Molecular recognition of FraH by a designed minibinder

FraH is a protein of cyanobacteria, and the chain used here may represent a single domain of it. Its binding site comprised an exposed strand near the C-terminus, the neighboring strand surface and the surrounding loops. The structures were models, and every statement about binding is a prediction drawn from a modeled interface, not a measurement.

Target sequence: MEMPQGLEIIHIGKPNEQIPPDLDVSGLPDADVVSRIHADIRNEAGIFYIEDVGSSNGTYINYNALSPGNRHRLRPGDRISLGKGDLVTFIFQLS

Starting binder sequence: MSELERELRRARRRVERRIRELEEGGDYAPEADPLFEYEASRKGSARERREARLNILRQQLRILERQLREVEAAQ

Backbone model:
């Protein structure tokens, strides 16, 4: 039986009254394209997944739109853009 | 100790070092940030861009510390 892994969710977005973000982009330029509740990154036994959780302007992985509700397994070097146009972009690096 | 725990501890040390370098006034030519590399906007002054980078690094540190607590609690 696998050990239960802490299901730590990294909430990405901006301050709100429902789910405080772990990665809060409100202090960054162009943050207005980012939804308050935008995306989640989940660590499952050392495998990281990202999901768009209802953003208004979408989440893009390596320039491809991530369908809402679909999970993408993150690999080092993956580009995560919050909203179209590469305005708020992070590169996943854990390795 | 698990491989994930080793990776997270290494990332935490690198983030801590990067924060210290920026707080001491360095505009160090960076290797990549250890968890997330924020592609900095060209907007704002050098000081404002440095503050944005520090903001994101400090958030990464808190994320890494929480991830480590979860890994340690699961053992």
């Amino acid at each position: 039986m696998e050990m239960p892994q802490g299901l730590e969710i990294i909430h990405i977005g901006k301050p709100n009254e429902q789910i405080p973000p772990d990665l809060d982009v409100s202090g960054l330029p162009d943050a207005d394209v980012v939804s308050r509740i935008h995306a989640d990154i989940r660590n499952e036994a050392g495998i990281f997944y990202i999901e768009d959780v209802g953003s208004s302007n979408g989440t893009y992985i390596n320039y491809n739109a991530l369908s809402p509700g679909n999970r993408h397994r993150l690999r080092p070097g993956d580009r995560i853009s919050l909203g179209k146009g590469d305005l708020v972009t992070f590169i996943f690096q854990l390795s | 100790m698990s491989e994930l725990e080793r990776e997270l501890r290494r990332a935490r040390r690198r983030v801590e070092r990067r924060i210290r370098e920026l707080e001491e006034g360095g505009d160090y030519a960076p290797e990549a940030d250890p968890l997330f590399e924020y592609e900095a906007s060209r907007k704002g002054s050098a000081r404002e861009r440095r503050e944005a980078r520090l903001n994101i690094l400090r958030q990464q540190l808190r994320i890494l510390e929480r991830q480590l607590r979860e890994v340690e609690a699961a053992q």

The binder had 75 residues, with a short strand between two helices. Its L35, E37 and E39 made backbone hydrogen bonds with target Q93, I91 and T89, respectively, while its second helix lay across target L28, D24, D22 and E8. All mutations were in the binder. Each mutant was built from and compared with the parent, meaning the best design so far, initially the starting sequence.

The mutant L4F, R10Q, Q59V greatly underperformed the parent in silico. Binder L4 had rested on target G46, binder R10 had grazed target S95, and binder Q59 had lain against target L23 and D24, hydrogen bonding to the D24 backbone. Valine cannot make that side-chain bond, but the mutant had no reliable docked position, so the cause remained uncertain.

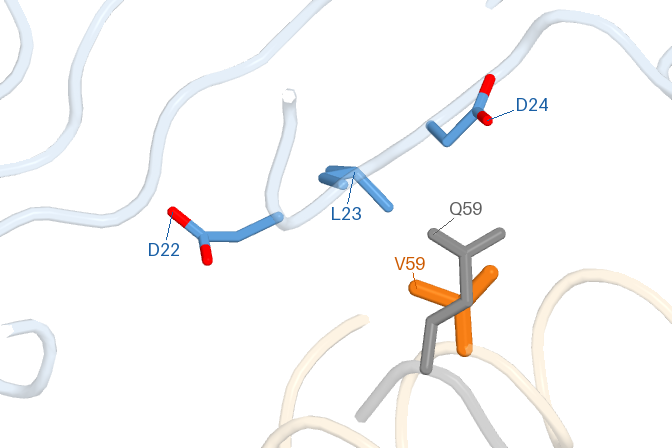
Q59V beside target D22, L23 and D24, with the old side chain gray, the new one orange and target residues blue. Each close-up shows one of several predicted models, with close polar atoms joined by dashes; a bond that most other predictions lack is treated as absent in the text.

With E7G, A11E and L35K, predicted affinity was essentially unchanged. Binder K35 kept the backbone bond to target Q93 and lay against target F48 and F92 instead of L94, plausibly using the hydrocarbon stem of lysine. The other two positions were peripheral. Gains, such as binder R14 meeting target S95, may have offset losses, including the contact of binder L4 with target G46 and the side-chain bond from binder E37 to target Q93. The parent was retained.

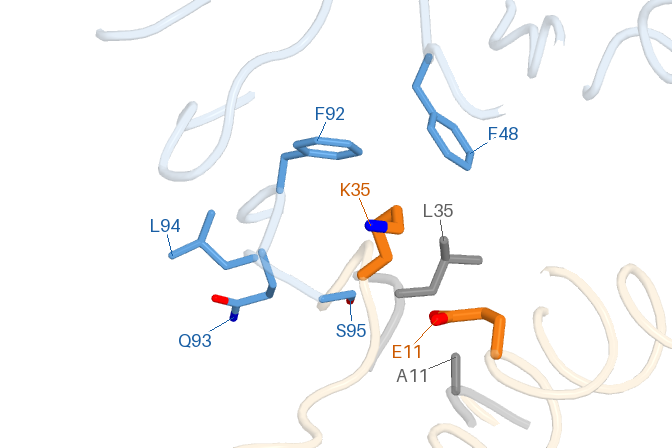
L35K and A11E with target F48, F92, Q93, L94 and S95.

Combining D33Q with I56V was predicted to impair binding severely. Binder residue 33 still only brushed target Q93, and binder V56 still met target L28 and F90. Valine is one carbon smaller than isoleucine and may have filled this hydrophobic patch less well. Farther away, binder L4 left target G46 and binder Q67 lost its hydrogen bond to target N43, although neither change could be traced to one mutation.

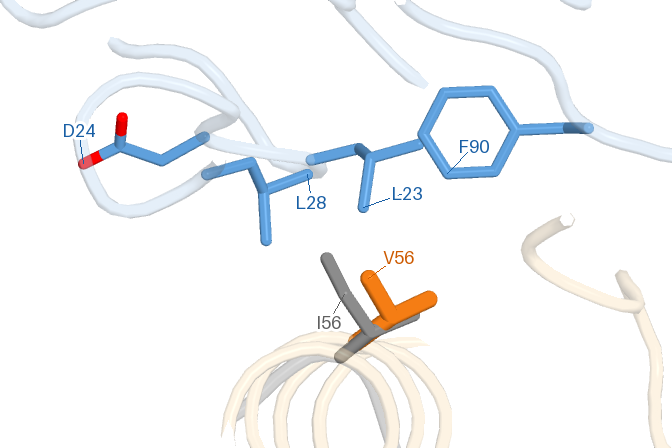
I56V with target L23, D24, L28 and F90.

Predicted affinity decreased sharply with L4E and S41D. Binder E4 stayed on target G46 and added hydrogen bonds to its backbone and to target N43. Binder D41, however, gave up the serine's contact with target P29 and brought a negative charge near target D30, which lost its salt bridge to binder K43. Repulsion at this acidic loop may have outweighed the new bonds.

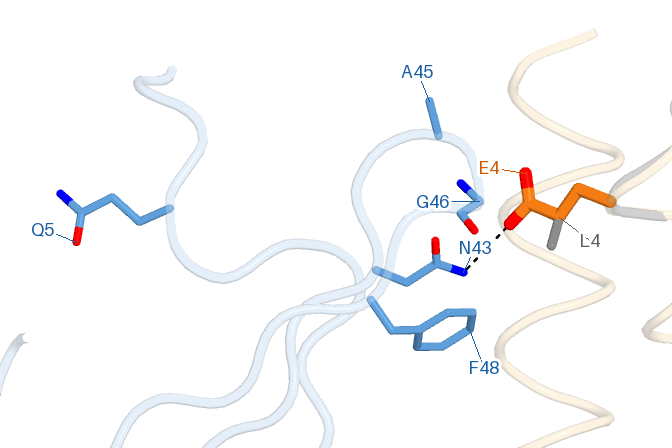
L4E with target Q5, N43, A45, G46 and F48.

The pair L4V and E37Y was computed to be unfavorable. The shorter binder V4 no longer reached target G46 consistently. Binder Y37 preserved the backbone bond to target I91 and the packing on I91 and Q93, but not the glutamate's hydrogen bond to Q93. The link between binder Q67 and target N43 also disappeared, so several modest losses may have added up.

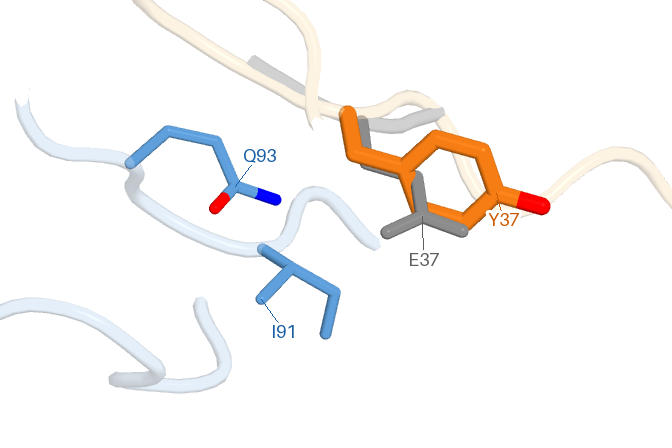
E37Y with target I91 and Q93.

For L8A, L35F and R66A, predicted affinity was far lower, and the binder shifted on the target. Binder A8 lost a faint contact with target L94, and binder F35 kept its backbone bond to target Q93 but no longer packed on L94. Binder R66 had lain against target E8 and formed a salt bridge with target D22, and alanine did neither. Removing a positive charge from between these acids was a plausible cost, though it was not tested alone.

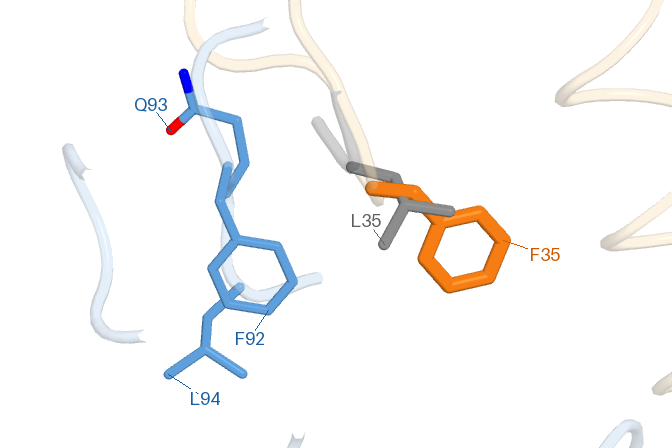
L35F with target F92, Q93 and L94.

Introducing E70K and A74E left predicted affinity about where it was. Binder K70 still touched target E8, now without a like charge beside it. Binder E74 reached target Q5 and hydrogen bonded to the backbone of target G6, where alanine had made no lasting contact. These apparent gains brought no clear benefit, perhaps because water competes well for polar groups at the rim, and the parent stayed.

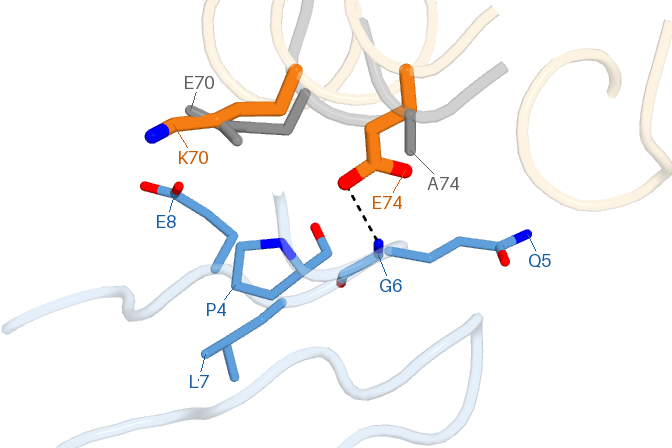
E70K and A74E with target P4, Q5, G6, L7 and E8.

The mutant L4P, S41D underperformed by a wide margin in silico. Contacts with target G46 and P29 survived, but binder D41 again sat close to target D30. Two poor mutants sharing this aspartate strengthened the case for charge repulsion. Both also altered binder position 4, however, and proline could have disturbed the start of the first helix.

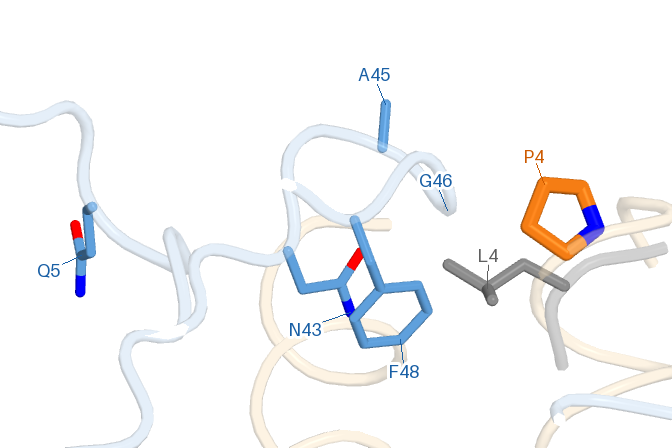
L4P with target Q5, N43, A45, G46 and F48.

Together, I56M and Q59L were computed to be strongly unfavorable. Binder M56 still touched target L28 and F90, and binder L59 still touched target L23 and D24, but the hydrogen bond to the D24 backbone was gone. As with the earlier valine at position 59, a nonpolar side chain may have left that backbone without a partner. Flexible methionine may also have fitted less snugly than isoleucine.

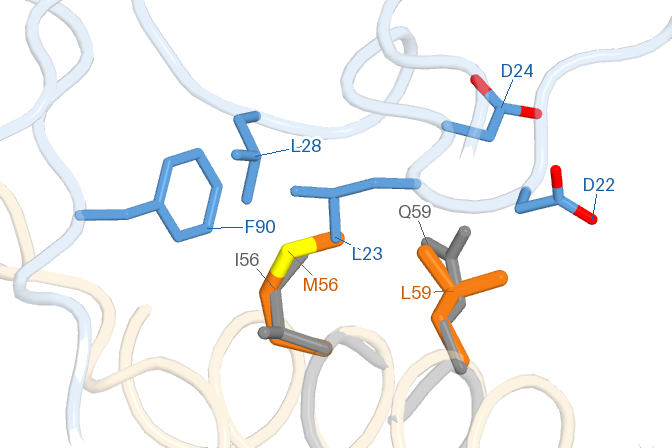
I56M and Q59L with target D22, L23, D24, L28 and F90.

Predicted affinity was lower for R10K, E37V and Y38K. Binder K10 lost a marginal contact with target S95. Binder V37 kept the backbone bond to target I91 but lost the packing on it and the hydrogen bond to target Q93. Binder K38 still lay on target L28 and F90, though lysine presumably covered them less well than an aromatic ring. Nearby, binder S41 parted from target P29.

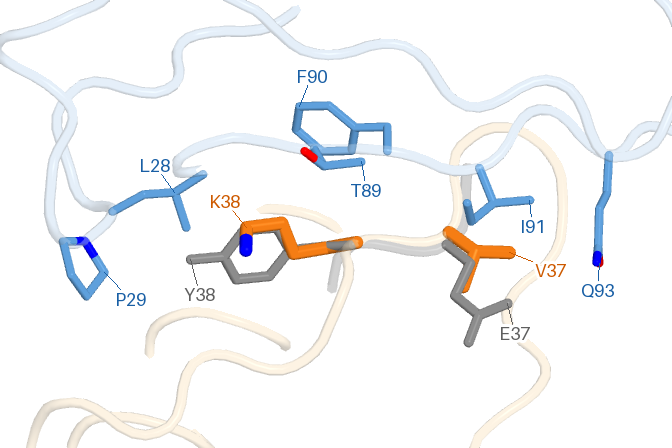
E37V and Y38K with target L28, P29, T89, F90, I91 and Q93.

A32K with F36Y was predicted to impair binding drastically, and no dependable complex emerged. In the parent, binder A32 touched target Q93, while binder F36 sat among target L23, I41, F90 and F92. A tyrosine hydroxyl would probably be hard to accommodate in so nonpolar a pocket, although the bulkier residue at position 32 could also have contributed.

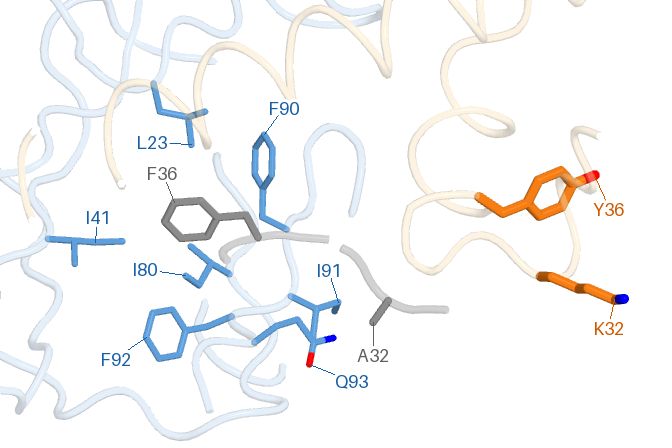
F36Y and A32K, laid onto the parent's pose, with target L23, I41, I80, F90, I91, F92 and Q93.

A steep decrease in predicted affinity followed E39V, A52L and Q67L. Binder E39 had formed a salt bridge with target R79, binder A52 had skimmed target L28, and binder Q67 had hydrogen bonded to target N43. The mutations removed both polar groups and added bulk beside target L28. Since the model could not place the mutant with confidence, their separate effects were unresolved.

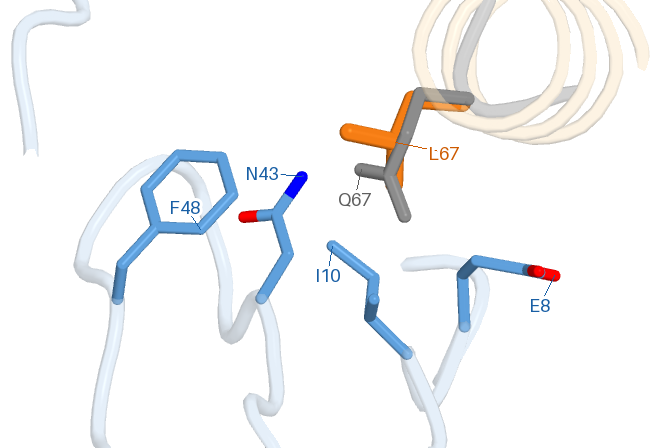
Q67L, laid onto the parent's pose, with target E8, I10, N43 and F48.

The mutant Y38L, Q67Y had a much lower predicted affinity and likewise lacked a well-defined binding mode. Leucine removed the ring that had covered target L28 and F90, and tyrosine put a large ring where binder Q67 had met target N43. Like the preceding mutant, it suggested that position 67 suited a slender polar side chain, without proving it.

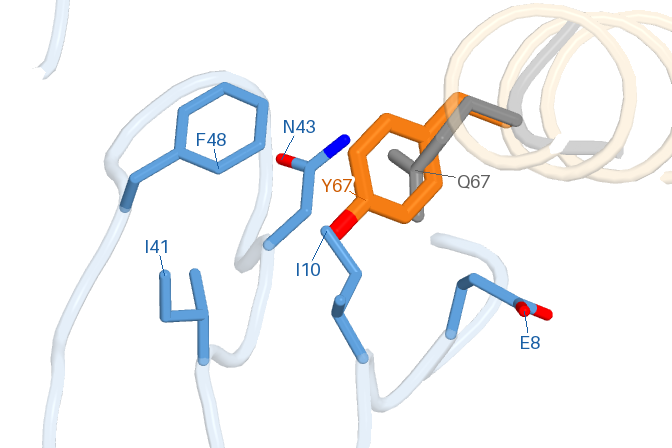
Q67Y, laid onto the parent's pose, with target E8, I10, I41, N43 and F48.

The combination A29I, P34V and E39V outperformed the parent in silico. Binder V39 gave up the salt bridge to target R79, kept its backbone bond and packing with target T89, and added packing on target I91. Valine favors extended backbones and may have suited this strand edge. Binder I29 made no persistent contact, binder V34 only grazed target Q93 and L94, and binder R10 gained a hydrogen bond to the target S95 backbone. No single mutation could be credited, but the salt bridge appeared dispensable, casting suspicion on A52L or Q67L in the earlier E39V mutant. This design became the parent.

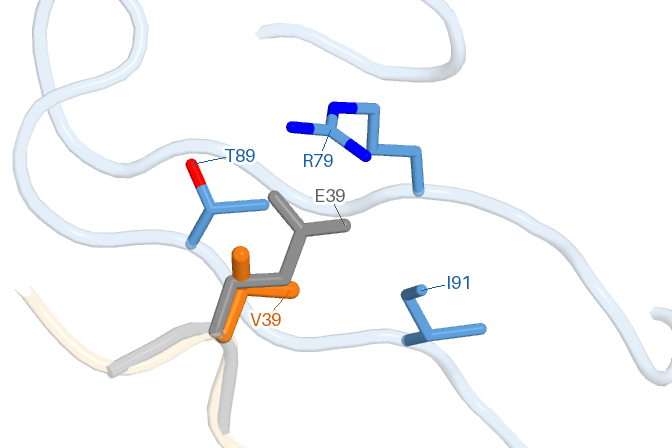
E39V with target R79, T89 and I91.

On that background, E7M and D33P increased predicted affinity. Binder M7 lay on target L94 and S95, as the glutamate had in the new parent, but offered the leucine a nonpolar partner. Binder P33 packed on target Q93, which the aspartate had scarcely reached, and binder V34 gained a hydrogen bond from its backbone to Q93. Proline may have stiffened the loop in a useful shape. Both mutations were carried forward.

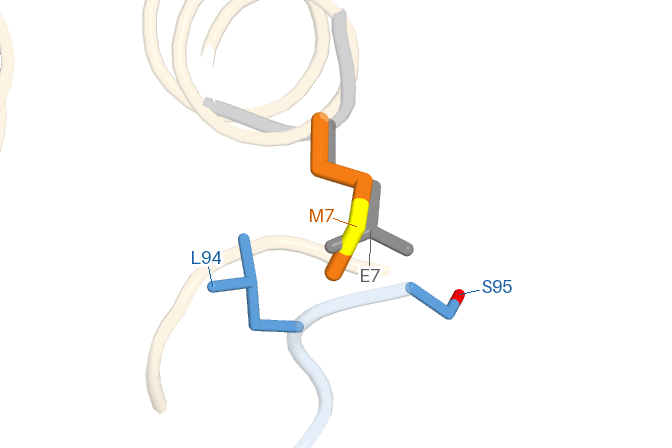
E7M with target L94 and S95.

Adding Y38F and K43H was computed to be highly unfavorable. Binder F38 still covered target L28 and F90, whereas binder H43 kept contact with target P29 but lost the packing and salt bridge with target D30. Histidine is shorter than lysine and mostly neutral, which could account for this, though the missing tyrosine hydroxyl may also have mattered. Binder V34 also lost its bond to target Q93, and a new bond from binder R66 to the target I9 backbone apparently did not compensate.

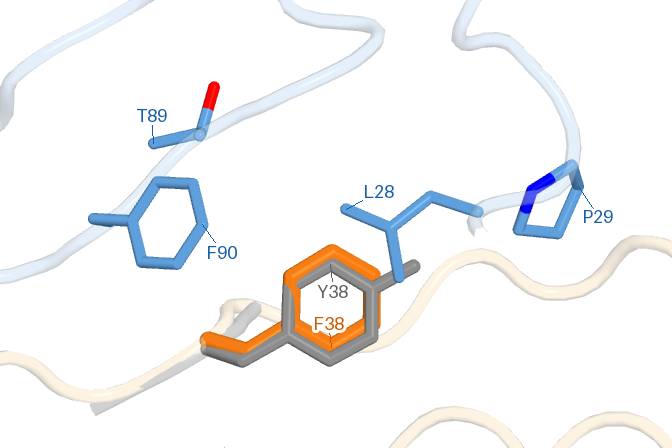
Y38F with target L28, P29, T89 and F90.

The best design overall therefore carried E7M, A29I, D33P, P34V and E39V. It outperformed the starting binder in silico, and its interface was modeled with confidence.

Final binder sequence: MSELERMLRRARRRVERRIRELEEGGDYIPEAPVLFEYVASRKGSARERREARLNILRQQLRILERQLREVEAAQ

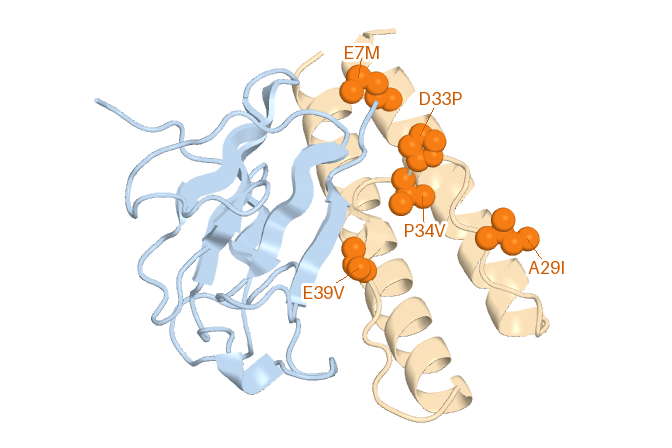
The final complex, with the target pale blue, the binder pale orange and side chains that differ from the start as orange spheres.

Because mutations always came in groups, the preferences at single positions remained inferences. The predictions favored a binder that paired its backbone with target T89, I91, Q93 and L94 through positions 39, 37, 35 and 34. Beside this pairing, they favored binder F36 against target I41, F90 and F92, and binder Y38 and I56 over target L28 and F90. Nonpolar side chains suited the flanks, with binder V39 on target T89 and I91, binder P33 on target Q93, binder M7 on target L94 and binder L4 on target G46 and F48.

Around this core, the predictions favored positive binder side chains at acidic target sites, K43 for D30 and R66 for D22, and binder glutamines at 59 and 67 to hydrogen bond with the target D24 backbone and N43. They argued against an acid at binder position 41, a hydroxyl on the ring at 36, a change of shape at 38 or 56, and hydrophobic replacements for either glutamine.